A helical minibinder against a SprT-like protein

The target is a SprT-like domain-containing protein from a Candidatus Acetothermia bacterium, and the sequence used may be a single domain of it.

Target sequence: MPHRRKRLRWIKIGLARYELRWTIEGLRDGEEDGLFDPVGGTIKLHPELRDQPAEAFYVLVHELLHALIYTYGPRMSEAREEDLVTRWAMPLAEALVESGLVNLKEIKL

Starting binder, 71 residues: MRRSARAAYLFSWAYDRLERRIRRLEARIRALRANPSPGSAEEIAELRYRLRQAERQQEIVEEYAERVARR

Structure prediction before any mutation:
């Protein structure tokens, strides 16, 4: 058991619970490090990121922003949504880590 | 490691991931053009869309890095 069994299992956004999964299932090979899948009720992270907590957290923030837009809007095109999420994910992840609100050494992903 | 070093590290990682994605998409488009079949035109159009998205994302990540470097 090289890793602790206290992993984040799900994230609640609005009335929905999204299971956090370390899987390549449904990820486009060589293109996607994560995926928000509202139909399947999952947020996926590529398993290679298990040993890269800063990168995993950045990818998680990216997918969480998609989940927020899905849940609360506004409606926008796929291209516009990806532009917005890309612009915000890295600064948001930086703000959370640099403030100490998120400790990458103790994160339960 | 200093806090600003983490931001610089994430920029480099994200930029490199996008560069690899761009190279893979370009190679897939070249392969489809070299060996066309029914449906290749639609597949190339989809890959071009994804390629433009990856290139835009890389520009955004680079803009972020420029802001970080100016502080």
């Amino acid at each position: 058991m090289p890793h602790r069994r206290k992993r984040l299992r799900w994230i609640k956004i609005g009335l929905a619970r999204y299971e956090l999964r370390w899987t390549i299932e449904g990820l486009r090979d060589g293109e996607e490090d994560g995926l928000f899948d509202p139909v399947g009720g999952t947020i996926k992270l590529h398993p290679e990121l298990r040993d890269q907590p800063a990168e995993a957290f950045y990818v998680l923030v990216h997918e969480l922003l998609h989940a927020l837009i899905y849940t609360y809007g506004p409606r926008m095109s796929e291209a516009r949504e990806e532009d917005l999420v890309t612009r915000w994910a890295m600064p948001l992840a930086e703000a959370l880590v640099e403030s100490g609100l998120v400790n990458l050494k103790e994160i339960k992903l | 490691m200093r806090r600003s070093a983490r931001a610089a590290y994430l920029f480099s990682w994200a930029y490199d991931r996008l560069e690899r994605r761009i190279r893979r998409l370009e190679a897939r488009i070249r392969a489809l053009r070299a060996n066309p079949s029914p449906g290749s035109a639609e597949e190339i159009a989809e890959l071009r869309y994804r390629l433009r998205q990856a290139e835009r994302q890389q520009e955004i990540v680079e803009e972020y890095a420029e802001r970080v470097a100016r502080r």

The site is largely acidic. A target loop carries Asp29, Glu31 and Asp33 alongside the basic Arg28, while helices present further carboxylates among the less polar Leu49, Tyr58, Val59 and Met90. The binder meets this surface with two arginine-rich helices.

All structures and outcomes here are computed rather than measured, with each mutation's effect inferred from how a structure prediction rates the interface. Each design is made from and compared with the incumbent, the best so far. Mutations are always in the binder, and target residues are identified as such.

E46D+Y64S is predicted to be harmless, and the starting design remains the incumbent. On the second helix, Tyr64 lies against target Met90 and Pro91 and hydrogen-bonds to target Glu94. Serine does neither, and Asp46 gives up a marginal contact with target Arg28. A new salt bridge from Arg6 to target Glu94 may offset these losses.

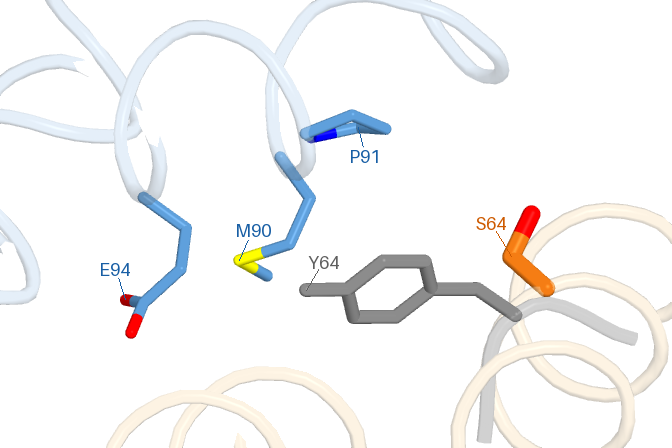
Y64S beside target Met90, Pro91 and Glu94, with the old side chain gray, the new one orange and target residues blue. Only one of the repeated predictions is pictured each time, with dashes for its possible hydrogen bonds; the text follows the consensus of the predictions, so the two can differ.

A7E+R56N+Q57R ranks lower. Arg57 adds a salt bridge to target Glu82, but Asn56 leaves target Asp83, and Glu7 puts a negative charge beside target Glu94, which loses its bonds to binder Tyr64 and Arg71. Repulsion there is a plausible contributor.

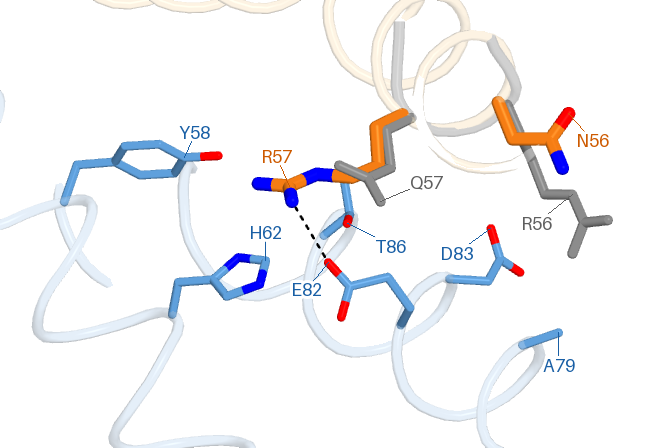
Q57R and R56N near target Glu82, Asp83 and Thr86.

R24Y+R71Q leaves the ranking about the same and is not kept. On the first helix, Tyr24 trades arginine's salt bridge with target Asp29 for a hydrogen bond to that residue's backbone, and rests against target Glu31. At the binder's C-terminus, Gln71 forfeits a salt bridge to target Glu94.

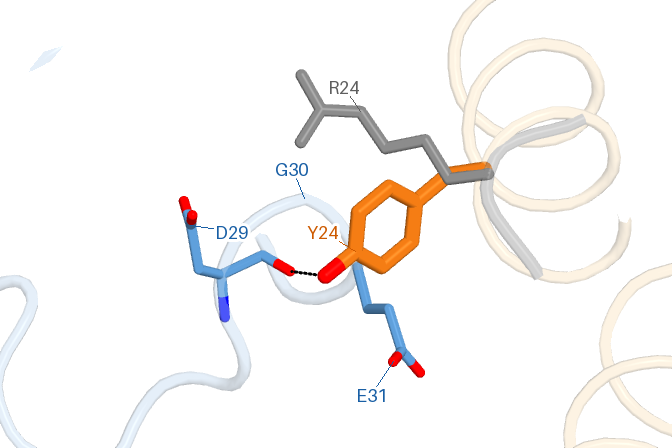
R24Y beside target Asp29, Gly30 and Glu31.

A7M+R24Y is computed to be favorable and becomes the incumbent. Where Ala7 only grazes target Glu94, the longer methionine reaches across target Glu94, Val97 and Glu98 without adding charge. Tyr24 again bonds to the loop backbone, covering target Asp29 through Glu31. The previous design suggests that Met7 matters, although neither mutation is tested alone.

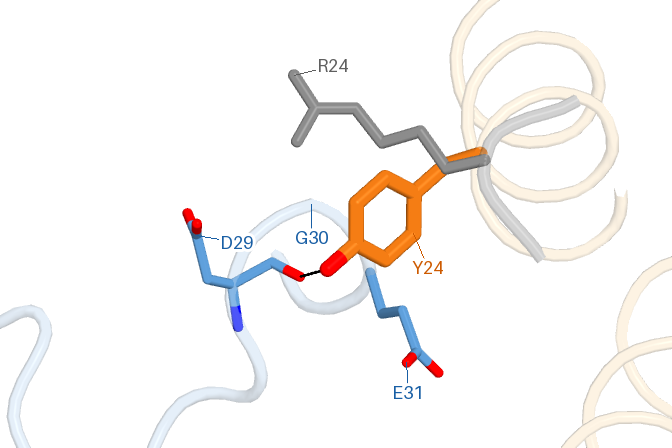
R24Y at the target loop residues Asp29, Gly30 and Glu31.

L10R+R50T is strongly disfavored by the calculation, which finds no reliable placement for the binder. In the incumbent, Leu10 of the first helix sits against target Glu55 and Tyr58, while Arg50 of the second lies along target Arg28 and pairs with target Glu31. Either charging a packed position or removing that pair could be responsible.

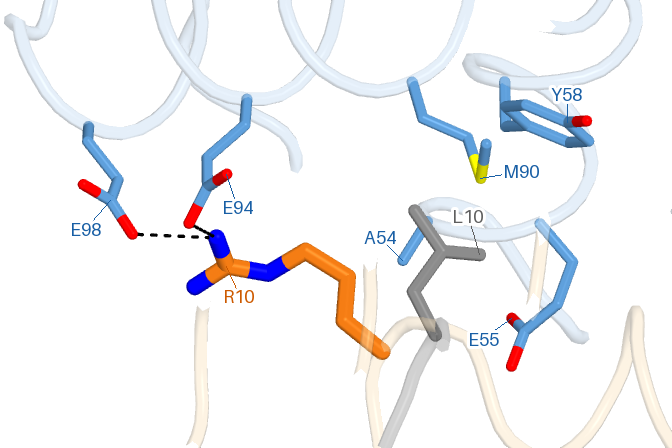
L10R among target Ala54, Glu55, Tyr58 and Met90.

S4D+Y49S is computed to be neutral, so the incumbent stands. Asp4 replaces hydrogen bonds to target Glu98 with a like-charge approach, and Ser49 loses faint contacts with target Glu78 and Ala79. New hydrogen bonds from Gln57 to target Glu82 and Thr86 may compensate.

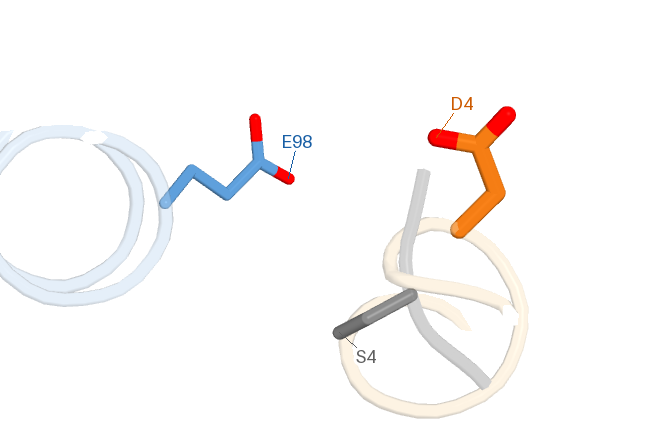
S4D next to target Glu98.

R50Q+I60Q ranks far lower, and its binding mode is uncertain. Glutamine lacks the charge with which Arg50 pairs with target Glu31. It is also a polar substitute for Ile60, which nestles among target Asp83, Thr86 and Arg87, so the second helix may lose support at two places.

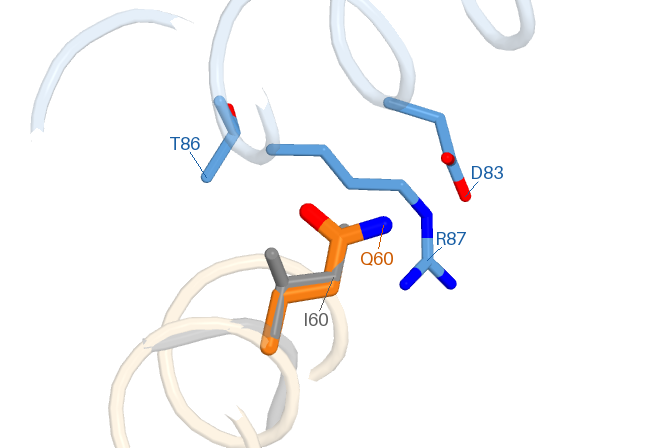
I60Q, laid onto the earlier design's pose, with target Asp83, Thr86 and Arg87.

R50K+R56L is predicted to be very harmful, and no convincing complex emerges. Arg56 has only a glancing contact with target Asp83, which directs suspicion toward position 50. Lysine keeps the charge but lacks the flat guanidinium group, which may let Arg50 lie against target Arg28 while engaging target Glu31.

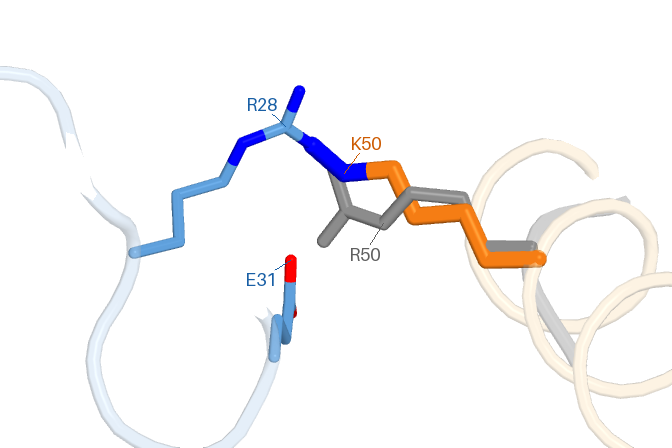
R50K with target Arg28 and Glu31.

With R21H+R50N, the design ranks far lower and cannot be placed with confidence. Both arginines engage target Glu31 in the incumbent, Arg21 through a hydrogen bond to its backbone and Arg50 through its carboxylate. The shorter replacements probably cannot hold the loop in the same way.

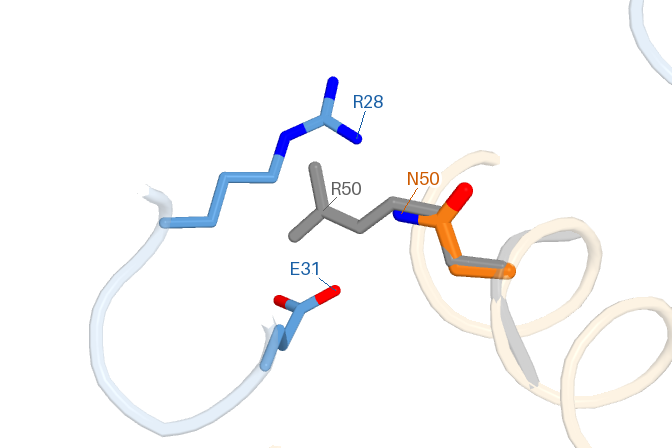
R50N, laid onto the earlier design's pose, with target Arg28 and Glu31.

R50Q+R56K+Q57H is computed to be highly unfavorable. Lys56 gains a salt bridge and His57 a hydrogen bond, both to target Asp83. However, target Glu31 loses its salt bridge to position 50, its backbone bond to Arg21 and its contact with Leu25. Gains along the target helix apparently do not repay losses at the loop.

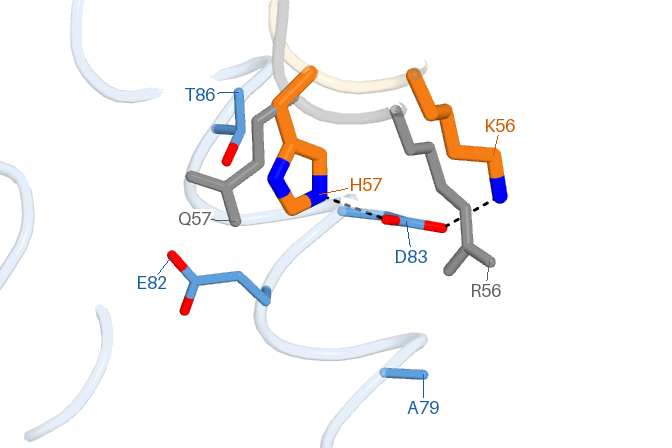
Q57H and R56K near target Ala79, Glu82, Asp83 and Thr86.

The calculation strongly disfavors S4P+R50V. Pro4 abandons the hydrogen bonds to target Glu98, and the short Val50 hardly reaches target Glu31. Since an earlier design tolerates replacing Ser4, the lost arginine is the likelier cause, though proline could also disturb the first helix.

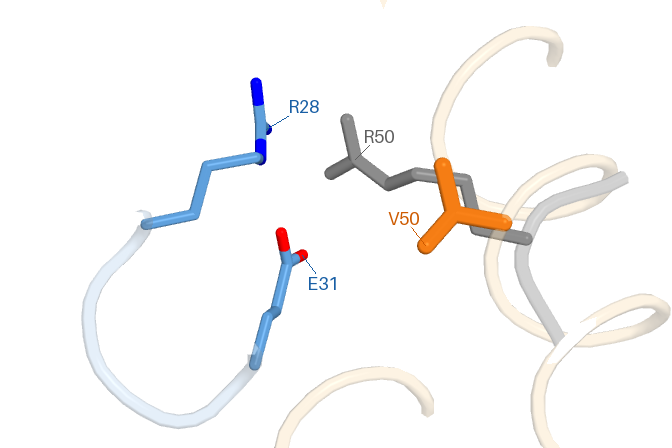
R50V beside target Arg28 and Glu31.

R50S+I60M ranks much lower, with no dependable structure from which to read new contacts. Serine is too short and uncharged to reproduce Arg50's bridge to target Glu31. Methionine keeps position 60 hydrophobic, so added polarity there cannot explain this result, although altered shape might contribute.

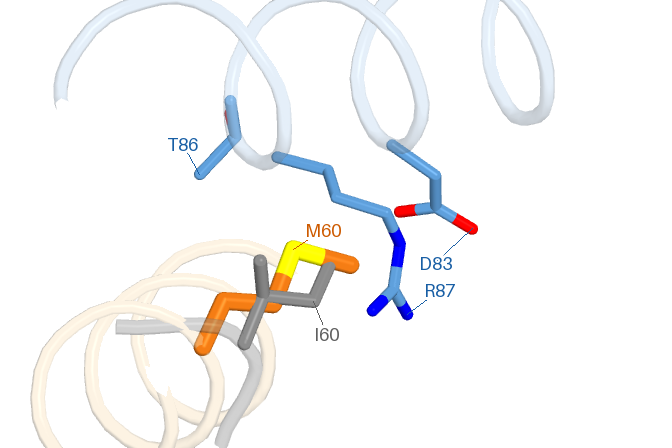
I60M with target Asp83, Thr86 and Arg87.

R3W+R50M+R56M is predicted to be severely harmful. Trp3 exchanges a salt bridge for broad contact with target Glu94, Val97, Glu98 and Leu104, and Met56 settles against target Asp83. Met50 still lies along target Arg28 but cannot pair with target Glu31, suggesting that packing alone is insufficient at this position.

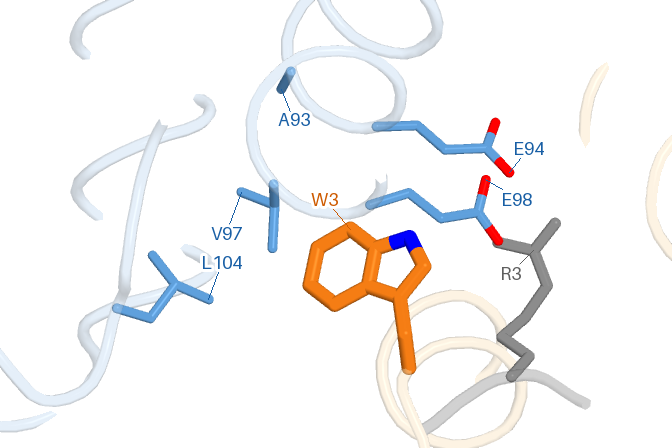
R3W, with the old binder laid onto the new pose, near target Glu94, Val97, Glu98 and Leu104.

R6L+Q53I ranks higher, and both mutations are carried forward. Each turns a marginal polar contact into nonpolar packing: Leu6 on the first helix against target Leu104, and Ile53 on the second against target Glu78, Ala79 and Glu82. Glutamates have methylene groups beneath their charged tips, which may explain why isoleucine suits this acidic patch. The two contributions cannot be separated.

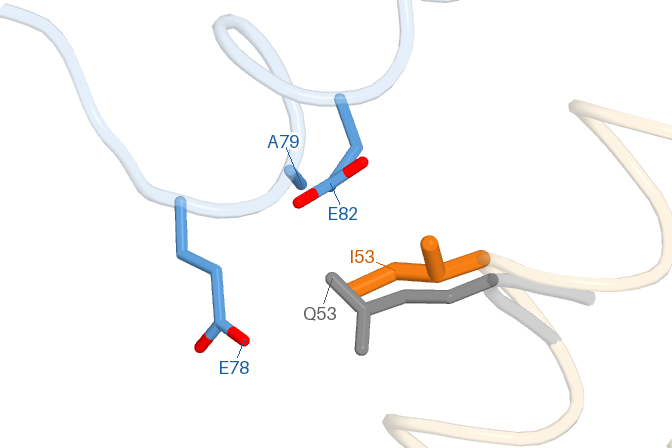
Q53I among target Glu78, Ala79 and Glu82.

R3Q+R50D is computed to be unfavorable. Gln3 touches target Val97 instead of bonding to the backbone of target Glu98. Asp50 forms a salt bridge with target Arg28, but it approaches the like-charged target Glu78, and target Glu31 loses interactions with binder positions 21, 25 and 50. The new ion pair seems an inadequate replacement.

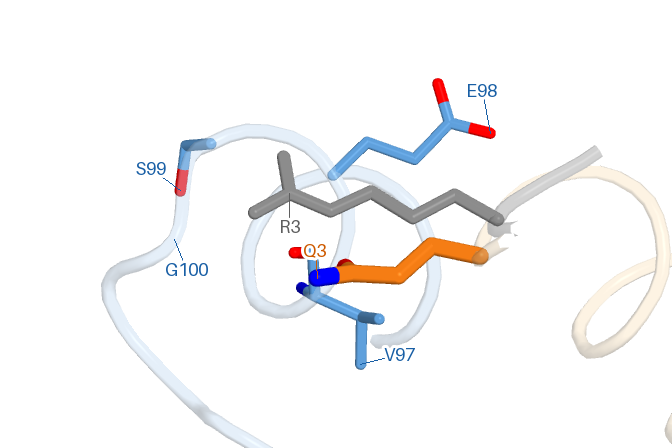
R3Q near target Val97, Glu98, Ser99 and Gly100.

W13Y+L25D+V68H is heavily disfavored by the calculation. Tyr13 gains a hydrogen bond to target Asp33 and His68 one to target Glu94. Yet the smaller ring at position 13 no longer reaches target Leu49, Asp25 loses leucine's contact with target Glu31, and Arg21 releases that residue's backbone. Reduced burial and an acid near the acidic loop are both plausible causes.

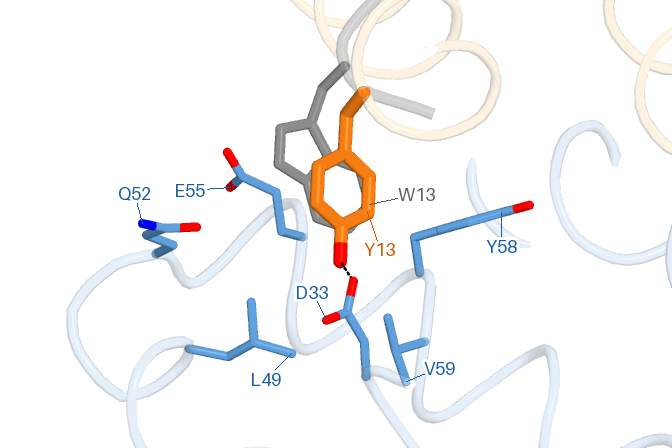
W13Y among target Asp33, Leu49, Glu55, Tyr58 and Val59.

R2T+R3V+F11S is predicted to be helpful and becomes the incumbent. Position 2 has no consistent contact before or after. Val3 stays against target Glu98 without arginine's hydrogen bond, and Ser11 retains little of phenylalanine's contact with target Met90. The contacts do not explain the gain.

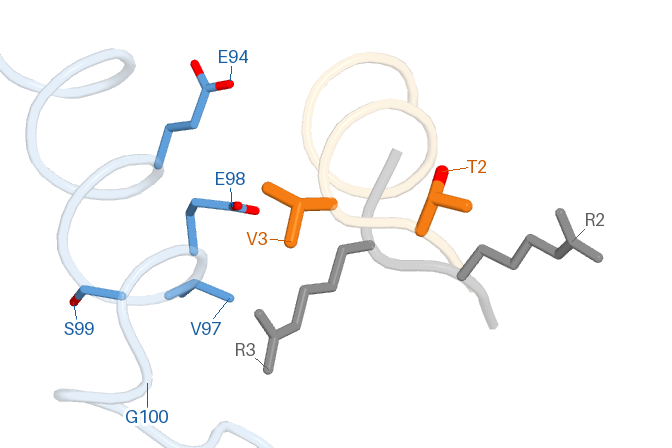
R3V and R2T near target Glu94, Val97 and Glu98.

The best design overall is therefore R2T+R3V+R6L+A7M+F11S+R24Y+Q53I. It ranks far higher than the start, and its interface is predicted with confidence.

Final binder: MTVSALMAYLSSWAYDRLERRIRYLEARIRALRANPSPGSAEEIAELRYRLRIAERQQEIVEEYAERVARR

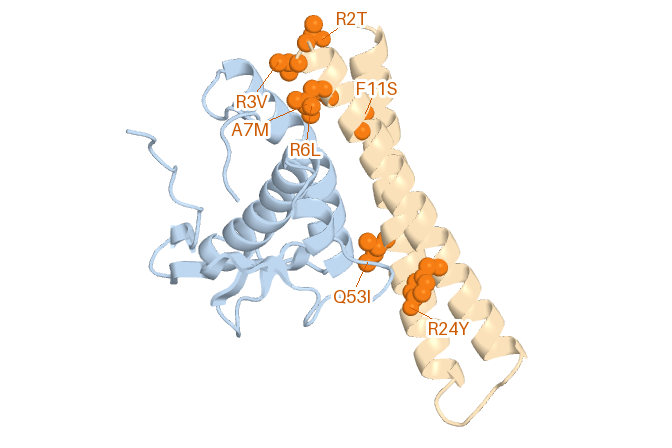
The final complex, with the target pale blue, the binder pale orange and side chains that differ from the start as orange spheres.

The predictions favor, above all, a binder that holds the target loop around Glu31. Binder Arg50 supplies the salt bridge, Arg21 and Tyr24 bond to the loop backbone, and Leu25 adds packing. Every design that replaces Arg50 ranks lower, even with lysine. Each also carries other mutations, but the pattern argues for arginine despite the neighboring target Arg28.

Along the helices, the favored designs keep a large aromatic at 13 and leucine at 10 against the patch around target Tyr58, isoleucine at 60 over target Thr86, and Arg17 paired with target Asp33 and Glu48, although none is tested alone. They also favor nonpolar side chains at 6, 7 and 53, where the starting residues offer limited packing. Binder positions 4, 49, 64 and 71 appear more tolerant. The changes to avoid are acids at 7 or 25, near target carboxylates, and any trade that buys new contacts elsewhere at the expense of the loop.